A nanobody on the ankyrin repeats of a Bacteroidota protein

What surface does the binder cover? The target is an ankyrin repeat domain-containing protein from the Bacteroidota/Chlorobiota group, and the binder is a nanobody. It sits across several neighboring repeats, touching both helices and the loops between them. The helices offer mostly aromatic side chains with a few charges among them, while the loops offer small polar residues, many of them asparagine. Both the complexes and the verdicts on binding here come from computer modelling; nothing was measured at the bench.

Target sequence: MKKIIFTLLILISGFLKAQNTAVFEAARTNDLKTIENFIKEGNDINLLNSSGYSLLILSVYNNNYEVASYLISQKANLDIQDSSGNSALMGACFKGYSSLVELLLIHKASPDLVNYNKANALFFAATFGQVKCVEILLKYKINTHQKDIFGKTALDYALNQENDSIVSLLK
Starting nanobody sequence: QVQLQESGGGLVQAGGSLRLSCAASGNIFSNYDMGWYRQAPGKEREFVAGIFDGEPEYADSVKGRFTISRDNAKNTVYLQMNSLKPEDTAVYYCAAFNLKLVKLYWGQGTQVTVSS

Co-folded model of the target and the binder:
Amino acid sequence: MKKIIFTLLILISGFLKAQNTAVFEAARTNDLKTIENFIKEGNDINLLNSSGYSLLILSVYNNNYEVASYLISQKANLDIQDSSGNSALMGACFKGYSSLVELLLIHKASPDLVNYNKANALFFAATFGQVKCVEILLKYKINTHQKDIFGKTALDYALNQENDSIVSLLK
Amino acid sequence: QVQLQESGGGLVQAGGSLRLSCAASGNIFSNYDMGWYRQAPGKEREFVAGIFDGEPEYADSVKGRFTISRDNAKNTVYLQMNSLKPEDTAVYYCAAFNLKLVKLYWGQGTQVTVSS
């Protein structure tokens, strides 16, 4: 009797872990159907994997506009921060996914959120040379004077990367 | 300070293959992600492939033709380039980046030329 209950608990735990792995993979691969079913079954839309990535963060990081748009429509938390303090907006800026940057900002993702080293999304766009993302962030009035833990601004990193277009935008 | 040394570039005919290597040196701990960018004449530098938290990612233009891999013990990243096209002609840059600190370092680049 106790052996059977213990065995069933182990099997249920393994099934739930496999289901969660599948939904994170669905976010990475733009599998909207799997995401929709997961949410409609009443599961936590803000579920995190072991790296602190939400479904929204993974979909944005992989340029999966359809899954990201669905998750936003279902009221996913746009400002979840991973194990480095990075948000979906910061990842979109790093990757140069300008349509997703605008999607997130239109739906009120916080432009002034900072990671654990006090860098906001503008730092990512500027350091990684993402001119279009810088333009969109400026349109949404991101704090251009934010200083990271080294006392540097996004402009300092654009200068370090010698990106004249971004330097001109941030001067 | 991160120092990156690319090798394996050269001239190859369309349909051919090349393998690029990038060895990182300097005081780098296991917290850096590695990838490849390229810059064709008159164009902006563009992402080609990277390994992010152990997961390989590819630009759409190279998916199915290029494979990235990393040997963490050697702090070396490889780019296997198959089915090369003239539009793959560029200087290929190794990149090391840390998304927590928002740091980005570049190698010196290696020329890849694909003739028709």

Residues are numbered sequentially along each chain, not by an antibody scheme. In the starting model, the third binding loop (CDR3) does most of the work. The binder's Phe97, Leu99 and Val102 meet the target's Phe94, Phe123, Phe124 and Phe128, while Lys100 reaches the polar loops. From the second loop (CDR2), the binder's Glu57 forms a salt bridge with the target's Lys95. Each design below is compared with the parent, meaning the best design so far.

1. Assume Phe97 to Ile is introduced in CDR3, where Phe97 packs against the target's Phe94 and Phe128. Is binding predicted to drop? Prediction: No, it is predicted to rise, so this design becomes the parent. Ile97 rests on the same two phenylalanines. A likely reason is that a smaller greasy side chain suits this spot as well as a ring or better, though the contacts alone don't show why it gains.

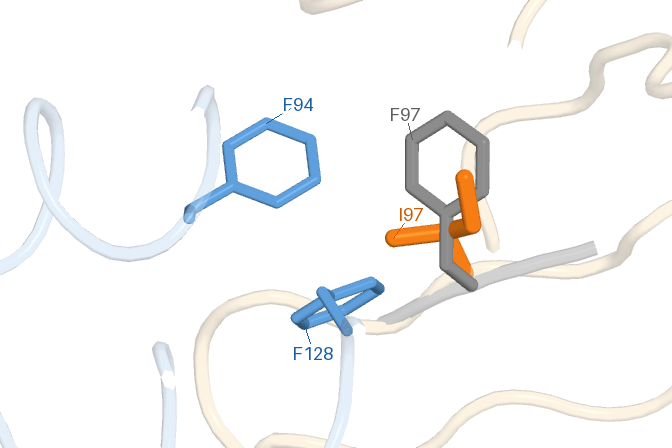
Close-up of Phe97 to Ile, with the old side chain in gray, the new one in orange and the target's Phe94 and Phe128 in blue. In every panel, a dashed line is a polar contact in that particular model; the text follows the consensus of the predictions, so the two can differ.

2. After Leu99 to Ile, does the binder hold the target more or less avidly? Leu99, in the middle of CDR3, packs on the target's Phe94, Phe124 and Phe128, and its backbone hydrogen-bonds to Asn86. Prediction: Less avidly, it seems, and the parent stays. Ile99 keeps Phe94 and Phe124 but loses Phe128 and the bond to Asn86. Since the two side chains are equally greasy, the difference probably lies in shape.

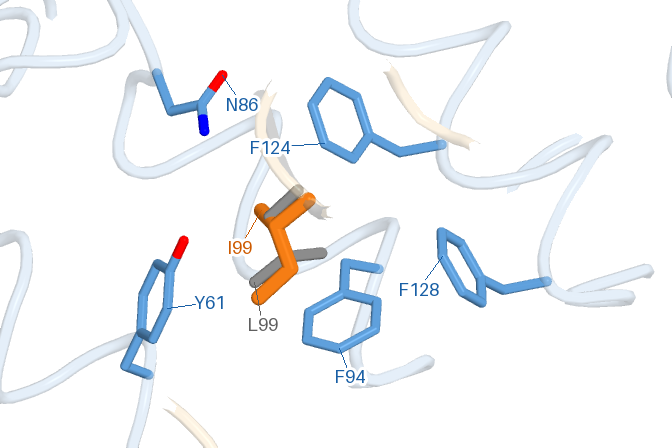
Close-up of Leu99 to Ile, with the target's Tyr61, Asn86, Phe94, Phe124 and Phe128.

3. Claim: the variant with Lys100 to Arg and Val102 to Asp binds about as well as the parent. True or false? Lys100 packs on the target's Ser84 and hydrogen-bonds through its backbone to Asn115 and Asn117; Val102 nestles against Phe123, Phe124 and Thr127. Prediction: False; the variant is expected to bind far worse, and the parent stays. The model cannot place either new residue with confidence. An acidic side chain among phenylalanines is the likelier culprit, as Arg keeps the positive charge of Lys, but the pair alone cannot settle it.

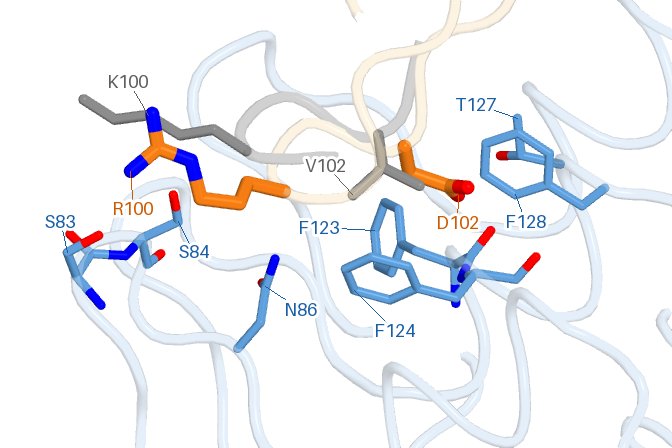
Close-up of Lys100 to Arg and Val102 to Asp, laid onto the earlier design's pose, with target residues including Ser84, Asn86, Phe123, Phe124, Thr127 and Phe128.

4. How does the pairing of Phe52 to Ile with Lys100 to Tyr look for binding? Phe52, in CDR2, packs on the target's Phe94, and Lys100 has the Ser84, Asn115 and Asn117 contacts described above. Prediction: Unremarkable, with modelled binding unchanged and the parent kept. Ile52 scarcely reaches Phe94. Tyr100 keeps Ser84 and the backbone bond to Asn115 but not the one to Asn117, and the binder's Leu101 also loses its packing on Asn117. In exchange, the binder's Asp53 gains a hydrogen bond to the target's Tyr53. Small losses and a gain may be offsetting each other.

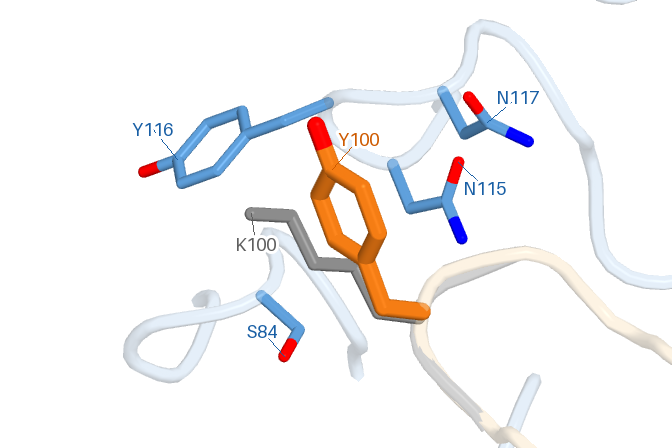
Close-up of Lys100 to Tyr, with the target's Ser84, Asn115, Tyr116 and Asn117.

5. Assume Val102 to Ser is introduced on its own, replacing the side chain that lies against the target's Phe123, Phe124 and Thr127. Is binding predicted to drop? Prediction: Yes, and by a large margin; the parent stays. Ser102 has no reliable position in the model. Serine is small and polar, so it probably offers this aromatic surface too little greasy contact.

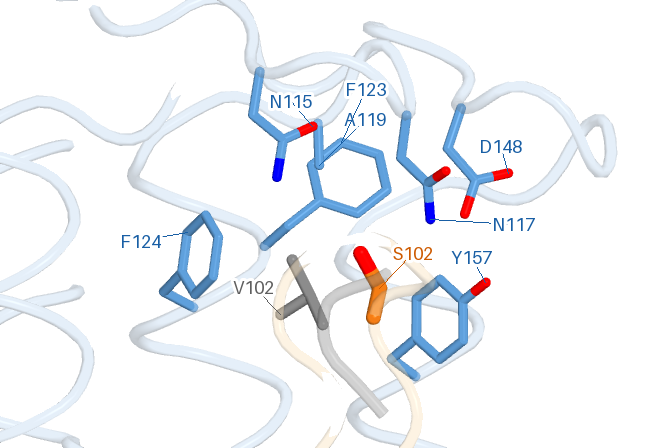
Close-up of Val102 to Ser, with target residues including Ala119, Phe123, Phe124 and Tyr157.

6. After Val102 to Phe, a larger greasy side chain at the same place against Phe123, Phe124 and Thr127, does the binder hold the target more or less avidly? Prediction: Much less avidly, it seems, and the parent is retained. Phe102 actually touches more of the target, adding Ala119 and Tyr157. Elsewhere, though, the binder's Leu99 loses its backbone bond to Asn86, and Lys100 loses both Ser84 and its backbone bond to Asn115. The ring is probably too big for the site and disturbs its neighbors.

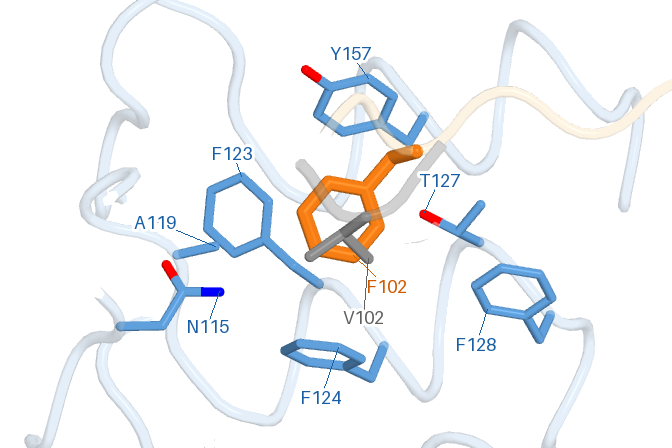
Close-up of Val102 to Phe, with target residues including Ala119, Phe123, Phe124, Thr127 and Tyr157.

7. Claim: the Leu99 to Gln variant and the parent bind the target about equally. True or false? Leu99 still packs on Phe94, Phe124 and Phe128 and bonds through its backbone to Asn86. Prediction: False; the variant is expected to bind worse, so the parent stands. Gln99 keeps only Phe94. A polar side chain is likely a poor match for a cluster of phenylalanines.

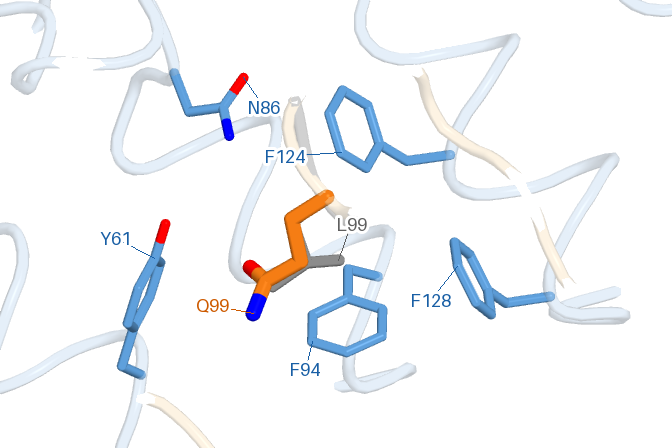
Close-up of Leu99 to Gln, with the target's Tyr61, Asn86, Phe94, Phe124 and Phe128.

8. How does the combination of Lys100 to Arg and Lys103 to Leu look for binding? Lys100 makes its usual contacts with Ser84, Asn115 and Asn117, while Lys103 packs on the target's Phe150 and Tyr157 and hydrogen-bonds to Tyr157. Prediction: Promising; binding is expected to improve, and the pair is carried forward into a new parent. Arg100 reproduces every contact of Lys100, whereas Leu103 keeps only the packing on Tyr157. The contacts do not explain the gain, nor can it be assigned to either substitution.

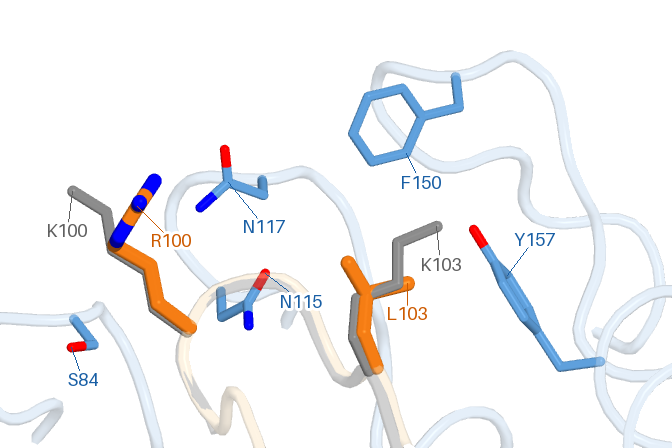
Close-up of Lys100 to Arg and Lys103 to Leu, with the target's Ser84, Asn115, Asn117, Phe150 and Tyr157.

9. Assume Leu99 to Met is introduced. In the new parent, Leu99 packs on the target's Phe94 and Phe128 and keeps its backbone bond to Asn86. Is binding predicted to drop? Prediction: Yes, it is predicted to drop, and the parent stays. Met99 holds the Asn86 bond and Phe94 but exchanges Phe128 for Phe124. So similar a set of contacts explains little; the longer, more flexible side chain may simply fit less well.

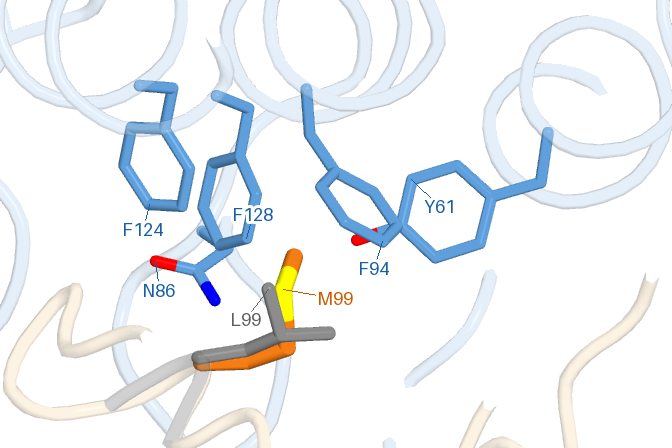
Close-up of Leu99 to Met, with the target's Tyr61, Asn86, Phe94, Phe124 and Phe128.

10. After Arg100 to Trp, does the binder hold the target more or less avidly? Arg100 packs on the target's Ser84 and bonds through its backbone to Asn115 and Asn117. Prediction: Far less avidly, it seems; the parent is unchanged. Trp100 keeps all of those contacts, and the only recorded loss is the binder's Leu103 coming away from Tyr157. That seems too little to account for so large a fall, though the bulk of Trp and the lost positive charge may both matter.

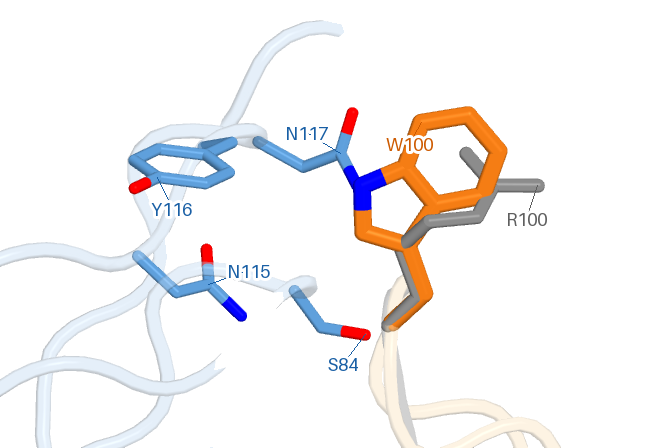
Close-up of Arg100 to Trp, with the target's Ser84, Asn115, Tyr116 and Asn117.

11. Claim: the Leu99 to His variant matches the parent in binding. True or false? Leu99 contributes packing on Phe94 and Phe128 and the backbone bond to Asn86. Prediction: False; the variant is expected to bind far worse, and the parent remains. The model gives His99 no dependable placement. Histidine's polar ring probably sits uneasily where leucine's greasy side chain belongs.

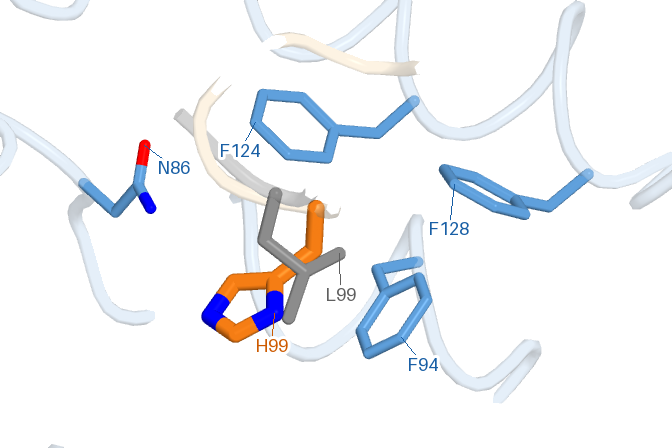
Close-up of Leu99 to His, with the target's Asn86, Phe94, Phe124 and Phe128.

12. How does Leu99 to Lys look for binding, given the same Leu99 contacts with Phe94, Phe128 and Asn86? Prediction: Poor; binding is expected to deteriorate sharply, and the parent is kept. Lys99 touches only Phe94, and the backbone bond to Asn86 is gone. Placing a charge in a greasy, aromatic setting is the likely cost.

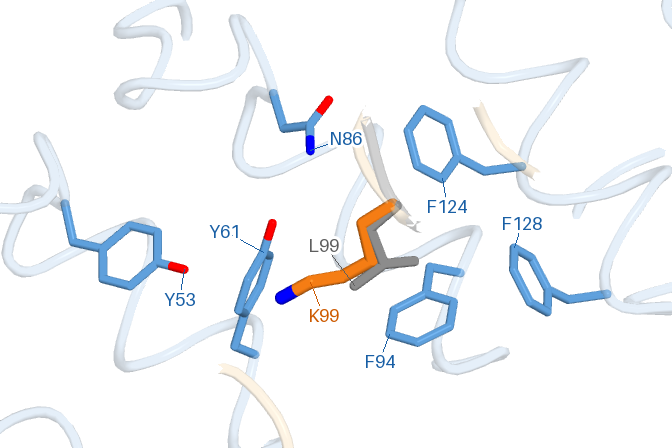
Close-up of Leu99 to Lys, with target residues including Tyr61, Asn86, Phe94, Phe124 and Phe128.

13. Assume Leu101 to Tyr is introduced in CDR3, where Leu101 packs on the target's Asn117 and Phe150. Is binding predicted to drop? Prediction: No, it is predicted to stay level, and the parent stays. Tyr101 keeps both contacts and adds Ile149, while the binder's Leu103 loses Tyr157. The larger side chain's extra contact may be cancelled by that loss.

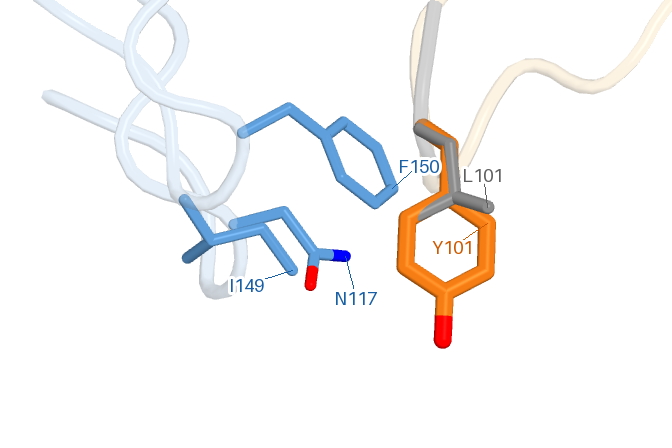
Close-up of Leu101 to Tyr, with the target's Asn117, Ile149 and Phe150.

14. After Leu104 to Val, does the binder hold the target more or less avidly? Leu104, near the end of CDR3, packs on the target's Thr127, Phe128 and Gln161, with a backbone hydrogen bond to Gln161. Prediction: More avidly, it seems, and this design becomes the parent. Val104 itself keeps only Phe128, and the binder's Leu99 and Leu103 lose Phe128 and Tyr157 respectively. In the framework, however, the side chains of Tyr37 and Glu44 gain hydrogen bonds to the target's backbone at Phe94 and Val131, and Glu44 also packs on Val131. Perhaps the smaller side chain lets the framework settle closer.

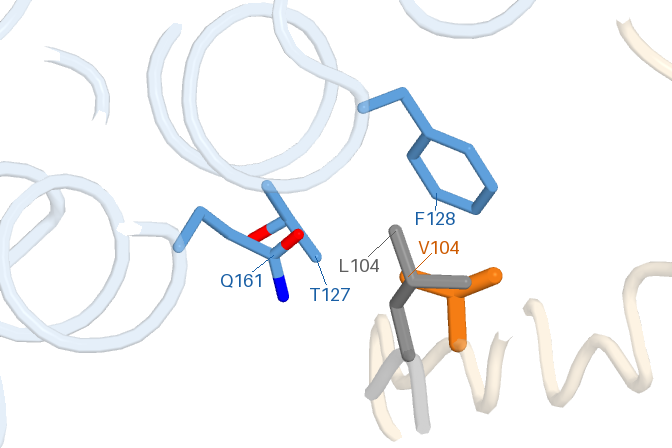
Close-up of Leu104 to Val, with the target's Thr127, Phe128 and Gln161.

15. Claim: the Tyr58 to Arg variant and the parent bind about equally. True or false? Tyr58, in CDR2, only grazes the target's Asn62 and Tyr97. Prediction: True, about equally, so the parent stays. Arg58 makes just a glancing contact with Tyr97, and the binder's Glu57 loses its salt bridge with the target's Arg28. A side chain that contributes so little probably has little to lose, though the missing salt bridge might have been expected to cost something.

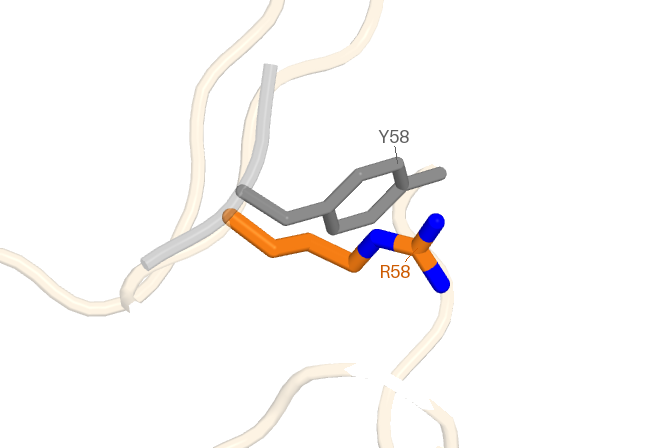
Close-up of Tyr58 to Arg, where no target residue is close enough to be drawn.

16. How does Asn31 to Arg look for binding? Asn31, in the first binding loop (CDR1), has no lasting contact with the target. Prediction: Unremarkable, with binding expected to be unchanged and the parent kept. Arg31 finds no stable partner either, which probably explains the level result.

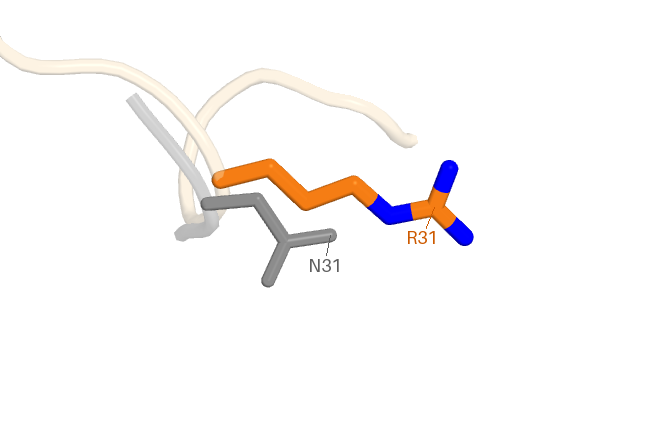
Close-up of Asn31 to Arg, where no target residue is close enough to be drawn.

Which design comes out on top? It is the parent from the Leu104 to Val step, which carries Ile97, Arg100, Leu103 and Val104, and it is predicted to bind far better than the starting nanobody.

Final nanobody sequence: QVQLQESGGGLVQAGGSLRLSCAASGNIFSNYDMGWYRQAPGKEREFVAGIFDGEPEYADSVKGRFTISRDNAKNTVYLQMNSLKPEDTAVYYCAAINLRLVLVYWGQGTQVTVSS

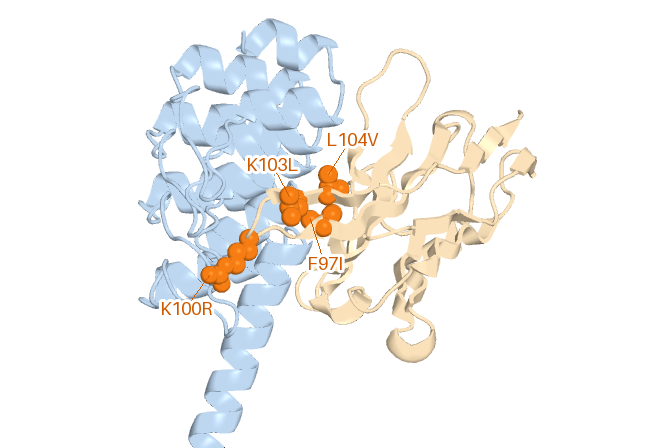
The whole final complex, with the target in pale blue, the binder in pale orange and the side chains that differ from the start shown as orange spheres.

What does this target want from a binder? The predictions favor a greasy CDR3 core against the target's phenylalanines. Position 99 wants leucine: Ile, Met, Gln, His and Lys are all predicted to be worse, with His and Lys the most damaging. Position 102 wants a side chain of valine's size and character, since Ser appears too small and polar and Phe too large; Asp also fared badly, though only alongside another change. Ile at 97 and Val at 104 are favored over the larger originals.

Position 100 suits a long, positively charged side chain. Arg does well there, though its gain came together with Leu103; Trp is best avoided, and Tyr was level only in company with Ile52. Position 101 accepts Leu or Tyr. Around this core, the model keeps polar anchors: the binder's Asp53 to the target's Ser51, Glu57 to Arg28 and Lys95, and Trp106 to Gln161. Positions 31 and 58, at the edge, appear tolerant, so changes there promise little. Above all, avoid charge or polarity at 99 and 102, and do not take added contacts as proof of a better fit.